# Reshaping a minibinder against a Bacillaceae DUF2877 protein

Target, a DUF2877 domain-containing protein from Bacillaceae (possibly a single domain of it): MVNNIKGGVISSLLLPLIHKIEIGQVHSLFKRGINIEFDDTHLFLSATTKPLSAFGINIAPNKLEDIKRYVKVGDLVVKKQHALVIYSESDIVAIHYDDLSVLDLSFPVVTCQKNAIQETMLYRVLEQSNLTEHIGLVMDDTTVEKIKQLTHLPKKDKHAQHALIDYFLGRGIGLTPSGDDLLMGYTMAVMAFSASSDWLGSLAYKVSENKTTYISIAYFHALLHDHLSENFVALVKLLDENNREMIDRVIKTIQNYGHTSGYDTLYGFWLGLTMVSKS

Starting design, a 91-residue minibinder: MEKEIKKNREIIKQMIERLRQFLEENPSASEKVRRILRQLIRMLQEGDPDAPREVAQALEYLKDREEFRGISKELLELFEKIMKENYEEEK

Predicted structure:
Amino acid sequence: MVNNIKGGVISSLLLPLIHKIEIGQVHSLFKRGINIEFDDTHLFLSATTKPLSAFGINIAPNKLEDIKRYVKVGDLVVKKQHALVIYSESDIVAIHYDDLSVLDLSFPVVTCQKNAIQETMLYRVLEQSNLTEHIGLVMDDTTVEKIKQLTHLPKKDKHAQHALIDYFLGRGIGLTPSGDDLLMGYTMAVMAFSASSDWLGSLAYKVSENKTTYISIAYFHALLHDHLSENFVALVKLLDENNREMIDRVIKTIQNYGHTSGYDTLYGFWLGLTMVSKS
Amino acid sequence: MEKEIKKNREIIKQMIERLRQFLEENPSASEKVRRILRQLIRMLQEGDPDAPREVAQALEYLKDREEFRGISKELLELFEKIMKENYEEEK
Repeated sequence: MVNNIKGGVISSLLLPLIHKIEIGQVHSLFKRGINIEFDDTHLFLSATTKPLSAFGINIAPNKLEDIKRYVKVGDLVVKKQHALVIYSESDIVAIHYDDLSVLDLSFPVVTCQKNAIQETMLYRVLEQSNLTEHIGLVMDDTTVEKIKQLTHLPKKDKHAQHALIDYFLGRGIGLTPSGDDLLMGYTMAVMAFSASSDWLGSLAYKVSENKTTYISIAYFHALLHDHLSENFVALVKLLDENNREMIDRVIKTIQNYGHTSGYDTLYGFWLGLTMVSKS
Repeated sequence: MEKEIKKNREIIKQMIERLRQFLEENPSASEKVRRILRQLIRMLQEGDPDAPREVAQALEYLKDREEFRGISKELLELFEKIMKENYEEEK
């Protein structure tokens, strides 16, 4: 029996990568979706009621729940001419990708200037959010010192930057450890203002050493290729936002993402904004 | 041509037979391995003329996985032989 799924939304990053996909496997199953692993690409299959991942396809929620009932970790996924096909013991799932709506997840352009960062409503809201009470990192003396170094980034010192990245990369538990999320948020701020090309180079180098999870590495690569998951595109755009309700709503959505991942990313972003504002 | 379609169907038939035979001959294989082999059979049964190539690609993808390392190599060699023998008869 073939369950044909048509319609939904696809990331602007993922759509061009589909032609490079051949064979993969279901990697993990979560309440919000299914991670599928390919040799050189990641795919997150989720519901249209949720924010789209940078590597995302979102389908109707009832179709996602149907799939989750019988798809298992390790099931083969085959790219065919017009569909990604998941083979299970019961149904074959064909996710048709030709008629998906494309959502632009490219890194947004903001008008905020470096010298105005600390006067933005977003910066003030983040500063008042007690983020360190909710992140998944233990705020011991070593972590506090490394955070201080992030806010006073040693520009043009690759060894110091590598040491900072080595401290955070892979630190924590889960498929996106807290240190990875912090580095991701920090780097988002660096990229929003083009504040440090040497930091981007250091991050790319350390990510290439494969010393964290497959999932985090995929999202670091998306970031370094100027793409963000939908909720983080919204976050960067808040730099130009003056509506407090809008800011609170977007931040709350991110705070509810994962156990600590949302908080970790928000904290990293605030640290990066702090560093950039001191330029 | 009609002959090429008939040869492709024969290749698919032989691949299915060998996968089923492998499952019978290896009852101690893990459920993870057995599940994947049944999925390869499902791929071949769909009638897609590309199924033999897709199954070979799946086995190539799996060969570096601990549970499949030797199994994938064995099956790939077998399927290459099946395809080679059917093309040689055409010549």

The binder's second helix lies against target Asp75, Leu76, Tyr87 and Ile92, while its third meets target Glu22 through Gln25 and Val78. Charged target residues, including Asp39, Lys80 and Glu89, dot the site.

All structures and binding outcomes here come from computation, and none is measured. Each trial makes replacements in the working design, the best binder so far. Residues belong to the binder unless marked as the target's.

## 1. What happens with isoleucine in place of Glu54 and lysine in place of Asp64?

In the third helix, Glu54 rests on target Val78 and forms a salt bridge with target Lys80. Asp64 has no lasting contact.

Result: The pair is predicted to boost binding greatly and enters the working design. Ile54 gives up the salt bridge but offers target Val78 a nonpolar partner. Lys64 pairs with target Asp39, and Arg65 now pairs with target Glu37. Better packing and better charge matching may both contribute.

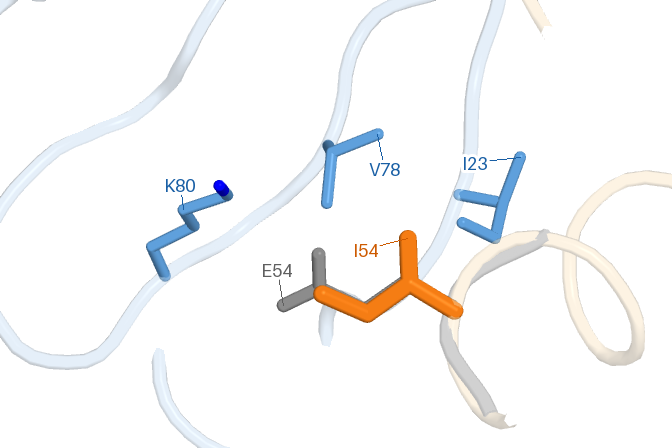
Isoleucine in place of Glu54 near target Ile23, Val78 and Lys80, with the old side chain gray, the new one orange and target residues blue. Here and below, any dashes link polar atoms that lie close in one sampled model; the text follows the consensus of the predictions, so the two can differ.

## 2. What about isoleucine in place of Met43 and tyrosine in place of Phe68?

Met43, in the second helix, lies against target Leu76, Val78 and Tyr87. Phe68, in a loop, grazes target Gln25.

Result: These replacements are predicted to boost binding, and both are kept. Ile43 touches only target Tyr87, Leu40 now meets target Leu76, and Tyr68 still just grazes target Gln25. The contacts offer no clear explanation.

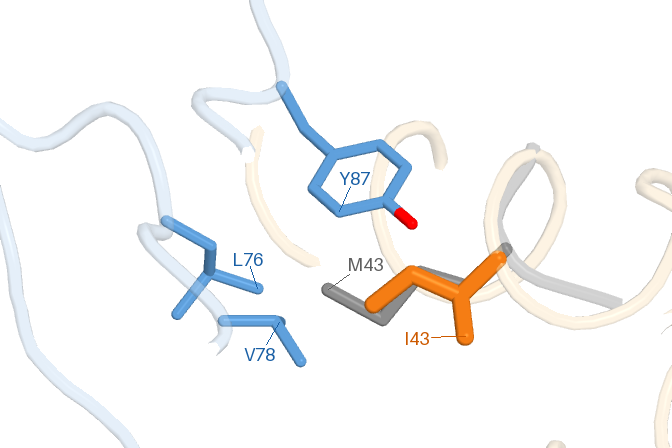
Isoleucine in place of Met43, with target Leu76, Val78 and Tyr87.

## 3. How does the binder fare with isoleucine in place of Arg35 and arginine in place of Gln39?

In the second helix, Arg35 forms a salt bridge with target Asp75. Gln39 hydrogen-bonds to that aspartate and to the backbone of target Leu76 and Tyr87.

Result: The change is predicted to diminish binding sharply and is dropped. Ile35 scarcely reaches target Asp75. Arg39 takes over the salt bridge but misses the backbone bond to target Leu76, so moving the charge probably fails to restore the polar network.

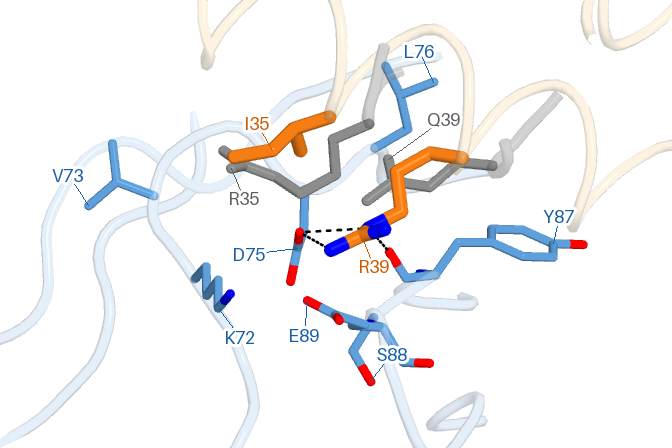
Isoleucine in place of Arg35 and arginine in place of Gln39, with target Asp75, Leu76, Tyr87 and Glu89.

## 4. What follows from tyrosine in place of Glu46 and histidine in place of Tyr68?

Glu46, late in the second helix, pairs with target Lys80, hydrogen-bonds to target Tyr87, and rests against that ring and target Ile92. Tyr68 brushes target Gln25.

Result: Together they are predicted to diminish binding greatly, so neither stays. Tyr46 lies against target Val2 and Ile92 without either polar link, a likely cost. His68 makes no lasting contact, and Ile36 and Leu40 leave target Leu76.

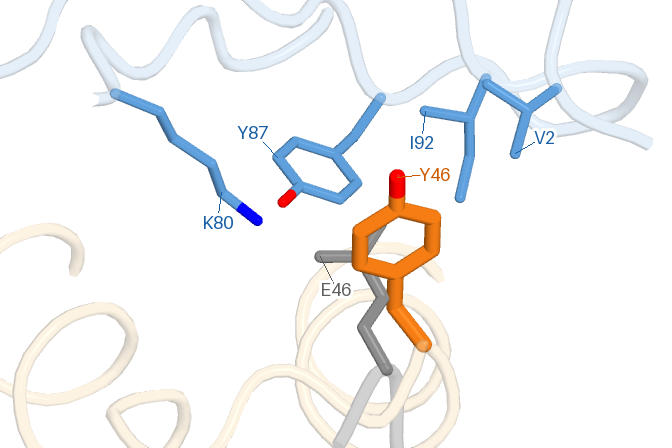
Tyrosine in place of Glu46, with target Val2, Lys80, Tyr87 and Ile92.

## 5. What comes of glutamate in place of Asp48 and aspartate in place of Tyr68?

Asp48, in the loop after the second helix, pairs with target Lys80. Tyr68 only skims target Gln25.

Result: This combination is predicted to diminish binding markedly and is discarded. Glu48 keeps the salt bridge, while Asp68 has no stable partner. Ile36 leaves target Leu76, and Tyr61 loses a backbone bond to target Gln25. Added negative charge near an acidic patch might contribute, but the contacts leave the cause uncertain.

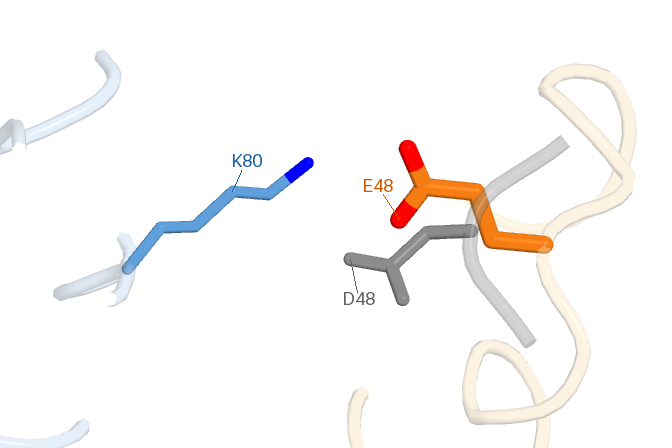
Glutamate in place of Asp48, with target Lys80.

## 6. What happens with tyrosine in place of Leu40 and histidine in place of Tyr61?

Leu40, in the second helix, touches target Leu76. Tyr61, in the third, lies across target Ile23, Gly24, Gln25, Phe38 and Asp39 and hydrogen-bonds to the backbone of target Gln25 and Glu37.

Result: The pair is predicted to diminish binding severely and is set aside. The binder cannot be placed reliably, so its new contacts are unknown. Crowding at position 40 or a smaller ring at 61 could be responsible.

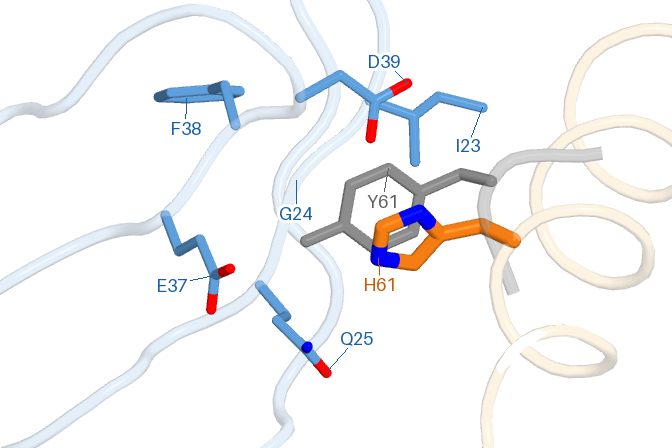
Histidine in place of Tyr61, with target Ile23 through Gln25 and Glu37 through Asp39.

## 7. What about tryptophan in place of Glu46 and isoleucine in place of Gln57?

Glu46 bonds to target Lys80 and Tyr87. Gln57, in the third helix, hydrogen-bonds to target Glu22 and touches target Ile23.

Result: Swapping both is predicted to diminish binding substantially, and the working design stands. Trp46 lies against target Val2 and Ile92, and Ile57 against target Glu22 and Ile23. Packing alone apparently cannot repay the lost polar bonds.

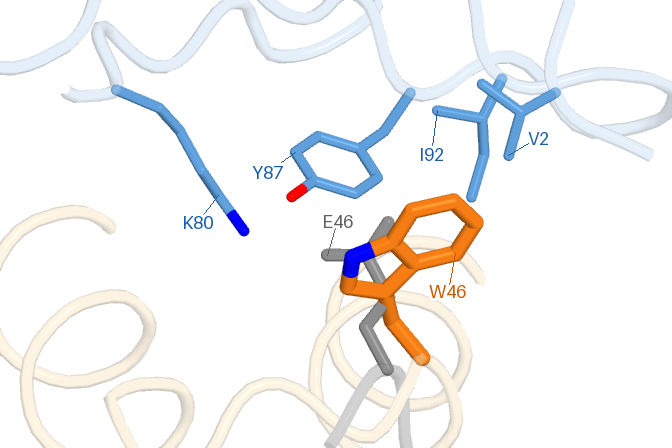
Tryptophan in place of Glu46, with target Val2, Lys80, Tyr87 and Ile92.

## 8. How does the binder fare with methionine in place of Arg42 and arginine in place of Gln57?

Arg42, in the second helix, hydrogen-bonds to the backbone of target Ser88 and Ser90 and touches target Ile92. Gln57 hydrogen-bonds to target Glu22.

Result: The two are predicted to boost binding and join the working design. Met42 settles against target Tyr87, Ser90 and Ile92. Arg57 forms a salt bridge with target Glu22 while still touching target Ile23. Either the nonpolar fit or the charge pair could account for the gain.

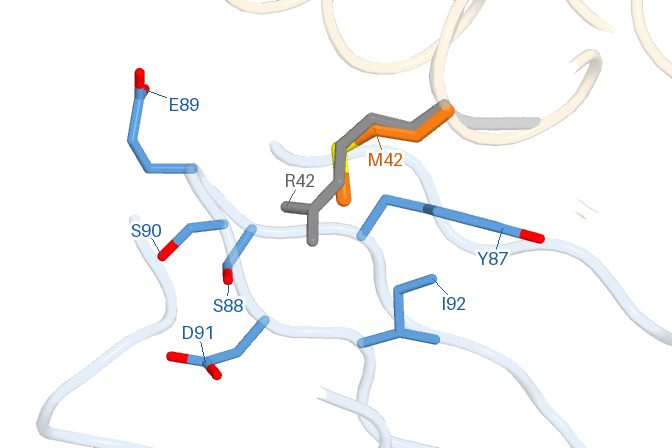
Methionine in place of Arg42, with target Tyr87 through Ile92.

## 9. What follows from valine in place of Ile36 and asparagine in place of Arg65?

Ile36, in the second helix, rests on target Leu76. Arg65, in a loop, pairs with target Glu37 and Asp39.

Result: Predicted binding is essentially unchanged, and neither replacement is adopted. Val36 still reaches target Leu76, whereas Asn65 merely brushes target Gln25. The lost salt bridges seem dispensable, perhaps because Lys64 still serves that patch.

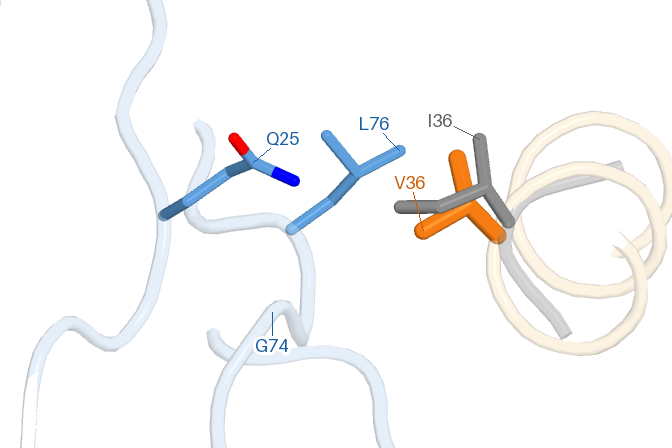
Valine in place of Ile36, with target Gln25, Gly74 and Leu76.

## 10. What comes of methionine in place of Arg38 and glutamine in place of Glu46?

Arg38, in the second helix, pairs with target Glu89. Glu46 bonds to target Lys80 and Tyr87.

Result: Binding is predicted to stay about level, so the working design remains. Met38 has no lasting contact, but Gln46 hydrogen-bonds to both of the glutamate's partners. Hydrogen bonding may matter more than charge at position 46.

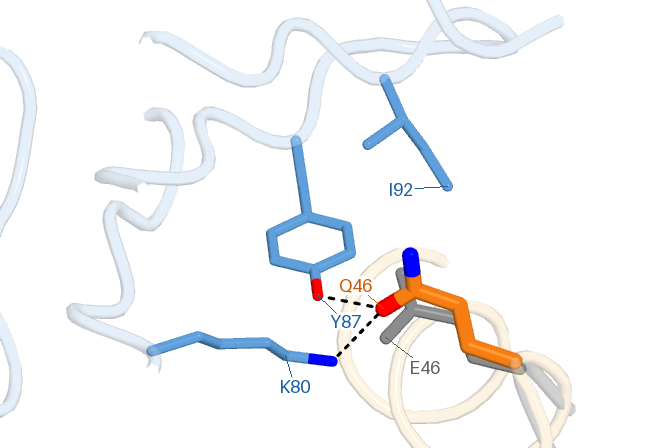
Glutamine in place of Glu46, with target Lys80, Tyr87 and Ile92.

## 11. What happens with glutamate in place of Asp48 and glycine in place of Tyr61?

Asp48 pairs with target Lys80, and Tyr61 spans the target strands around Gly24 and Glu37.

Result: This trial is predicted to diminish binding and is not carried forward. Glu48 retains the salt bridge, but Gly61 loses all the tyrosine's contacts, and Ala58 leaves target Ile23. The missing ring is a plausible cause, though the glutamate cannot be cleared.

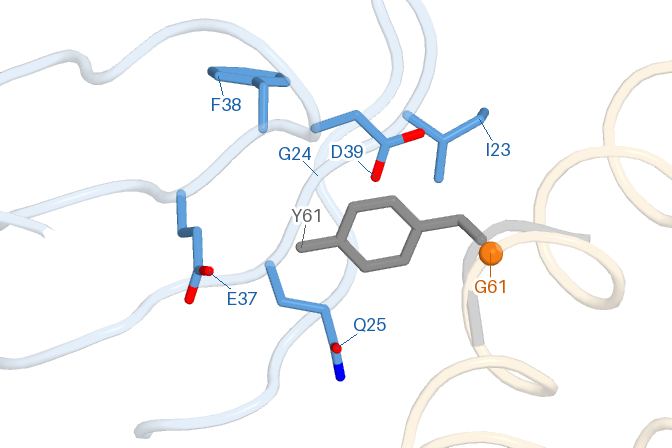
Glycine in place of Tyr61, with target Ile23 through Gln25 and Glu37 through Asp39.

## 12. What about valine in place of Ile36 and glutamate in place of Arg53?

Ile36 touches target Leu76. Arg53, in the third helix, has no regular partner on the target.

Result: Little changes in predicted binding, and both replacements are left out. Val36 keeps its contact and Glu53 makes none, suggesting room for a smaller side chain at 36 and a reversed charge at 53.

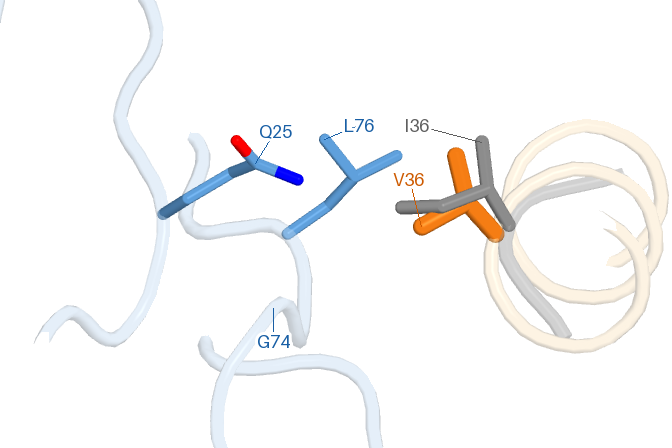
Valine in place of Ile36, with target Gln25, Gly74 and Leu76.

## 13. How does the binder fare with arginine in place of Lys6 and asparagine in place of Gln39?

Lys6, in the first helix, has no lasting target contact. Gln39 hydrogen-bonds to target Asp75 and the backbone of target Leu76, Tyr87 and Ser88.

Result: The prediction is for much the same binding, so nothing is kept. Arg6 also lacks a partner. Asn39 preserves the backbone bonds to target Leu76 and Tyr87, which may be the ones that matter most.

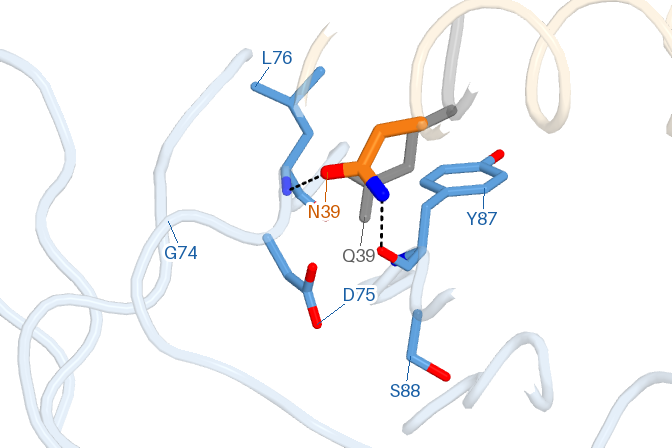
Asparagine in place of Gln39, with target Asp75, Leu76, Tyr87 and Ser88.

## 14. What follows from arginine in place of Gln39 and histidine in place of Lys64?

Gln39 bonds to target Asp75 and nearby target backbone. Lys64 pairs with target Asp39.

Result: Making both replacements is predicted to diminish binding, and they are dropped. Arg39 pairs with target Asp75, but Arg35 loses its own bridge there, and the backbone bond to target Leu76 disappears. His64 finds no partner. Any of these losses could contribute.

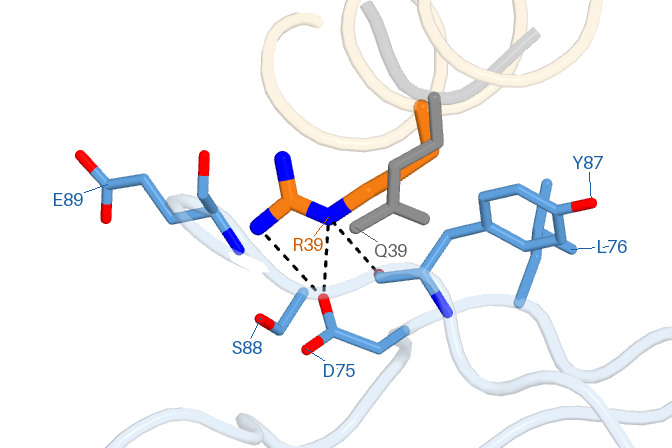
Arginine in place of Gln39, with target Asp75, Leu76, Tyr87, Ser88 and Glu89.

## 15. What comes of isoleucine in place of Glu46 and tyrosine in place of Arg65?

Glu46 bonds to target Lys80 and Tyr87, and Arg65 to target Glu37 and Asp39.

Result: The pair is predicted to diminish binding greatly and is not retained. Ile46 touches target Tyr87 and Ile92 but cannot hydrogen-bond through its side chain. Tyr65 hydrogen-bonds to target Glu37. Since Arg65 seems dispensable in trial 9, position 46 is the likelier cause.

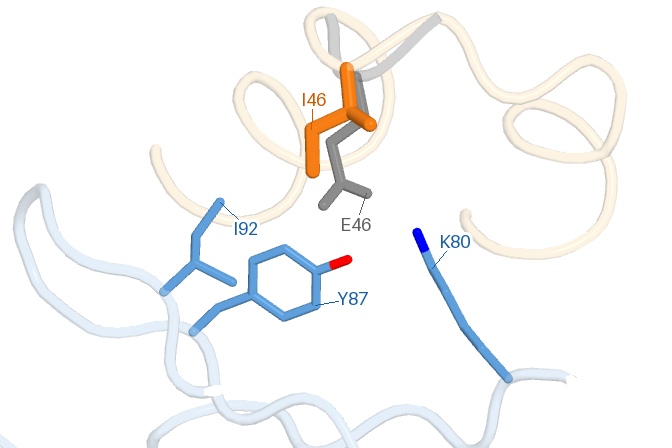
Isoleucine in place of Glu46, with target Lys80, Tyr87 and Ile92.

## 16. What happens with methionine in place of Gln39 and valine in place of Arg57?

Gln39 hydrogen-bonds to target Asp75 and the target backbone. Arg57 pairs with target Glu22.

Result: These replacements are predicted to diminish binding steeply, leaving the working design as it is. Met39 rests on target Asp75 and Tyr87, and Val57 on target Glu22 and Ile23. Although Arg53 now pairs with target Glu22, covering polar groups without bonding to them is probably costly.

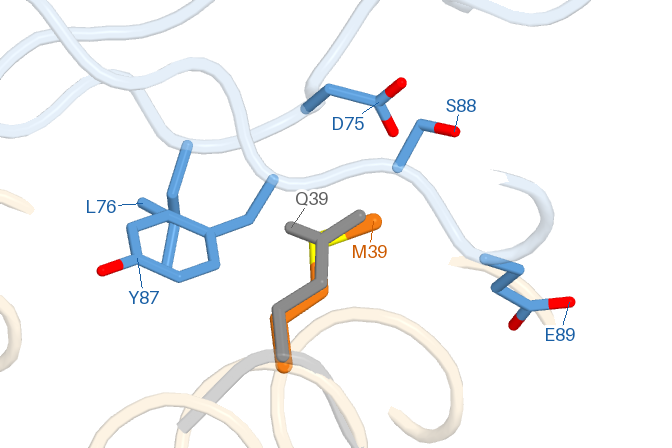
Methionine in place of Gln39, with target Asp75, Leu76, Tyr87, Ser88 and Glu89.

## 17. What about histidine in place of Arg35 and asparagine in place of Tyr61?

Arg35 forms salt bridges with target Asp75 and Glu89. Tyr61 covers the target surface around Gly24 and Phe38.

Result: The change is predicted to diminish binding heavily and is discarded. His35 hydrogen-bonds to target Asp75 but forms neither salt bridge. Asn61 makes only a backbone bond to target Ile23. Both are probably too short to reproduce the original contacts.

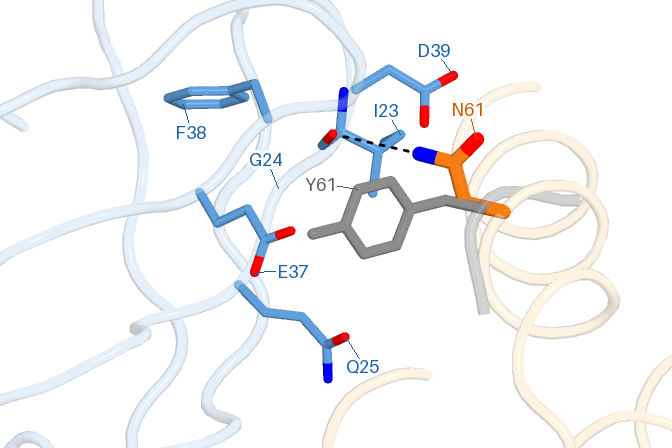
Asparagine in place of Tyr61, with target Ile23 through Gln25 and Glu37 through Asp39.

## Which design comes out best?

The working design from trial 8 is best overall: MEKEIKKNREIIKQMIERLRQFLEENPSASEKVRRILRQLIMILQEGDPDAPRIVARALEYLKKREEYRGISKELLELFEKIMKENYEEEK

It carries Met42, Ile43, Ile54, Arg57, Lys64 and Tyr68. Its interface is modelled with confidence, and it is predicted to bind far better than the starting design.

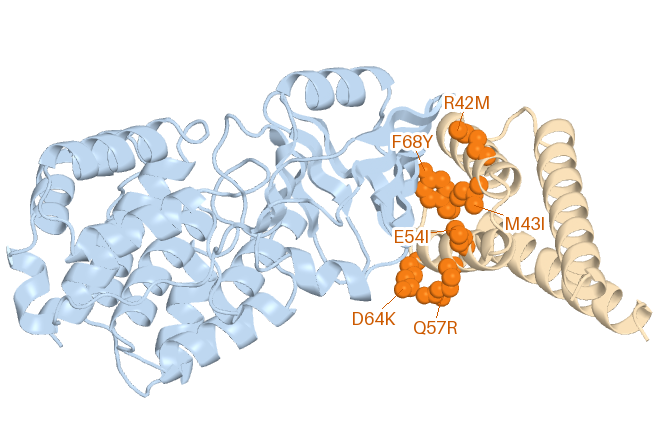
The final complex, with the target pale blue, the binder pale orange and side chains that differ from the start as orange spheres.

## What does this target want from a binder?

Because replacements come in pairs, single-position preferences remain inferences. The predictions favor a small neutral amide at 39 for the backbone of target Leu76 and Tyr87, glutamate or glutamine at 46 for target Lys80 and Tyr87, and tyrosine at 61 across the strands around target Gly24.

They favor nonpolar side chains at 36 and 40 against target Leu76, at 42 and 43 against target Tyr87, and at 54 against target Val78. Positive residues at 35, 57 and 64 suit target Asp75, Glu22 and Asp39, respectively. Positions 6, 38 and 53 appear tolerant, as does asparagine at 65.

The predictions argue against aromatic or aliphatic residues at 46, arginine or methionine at 39, branched nonpolar residues at 57, and shortening Arg35 or Tyr61. Tyrosine at 40, glutamate at 48, and histidine or aspartate at 68 also warrant caution, as they appear only in designs predicted to bind less well.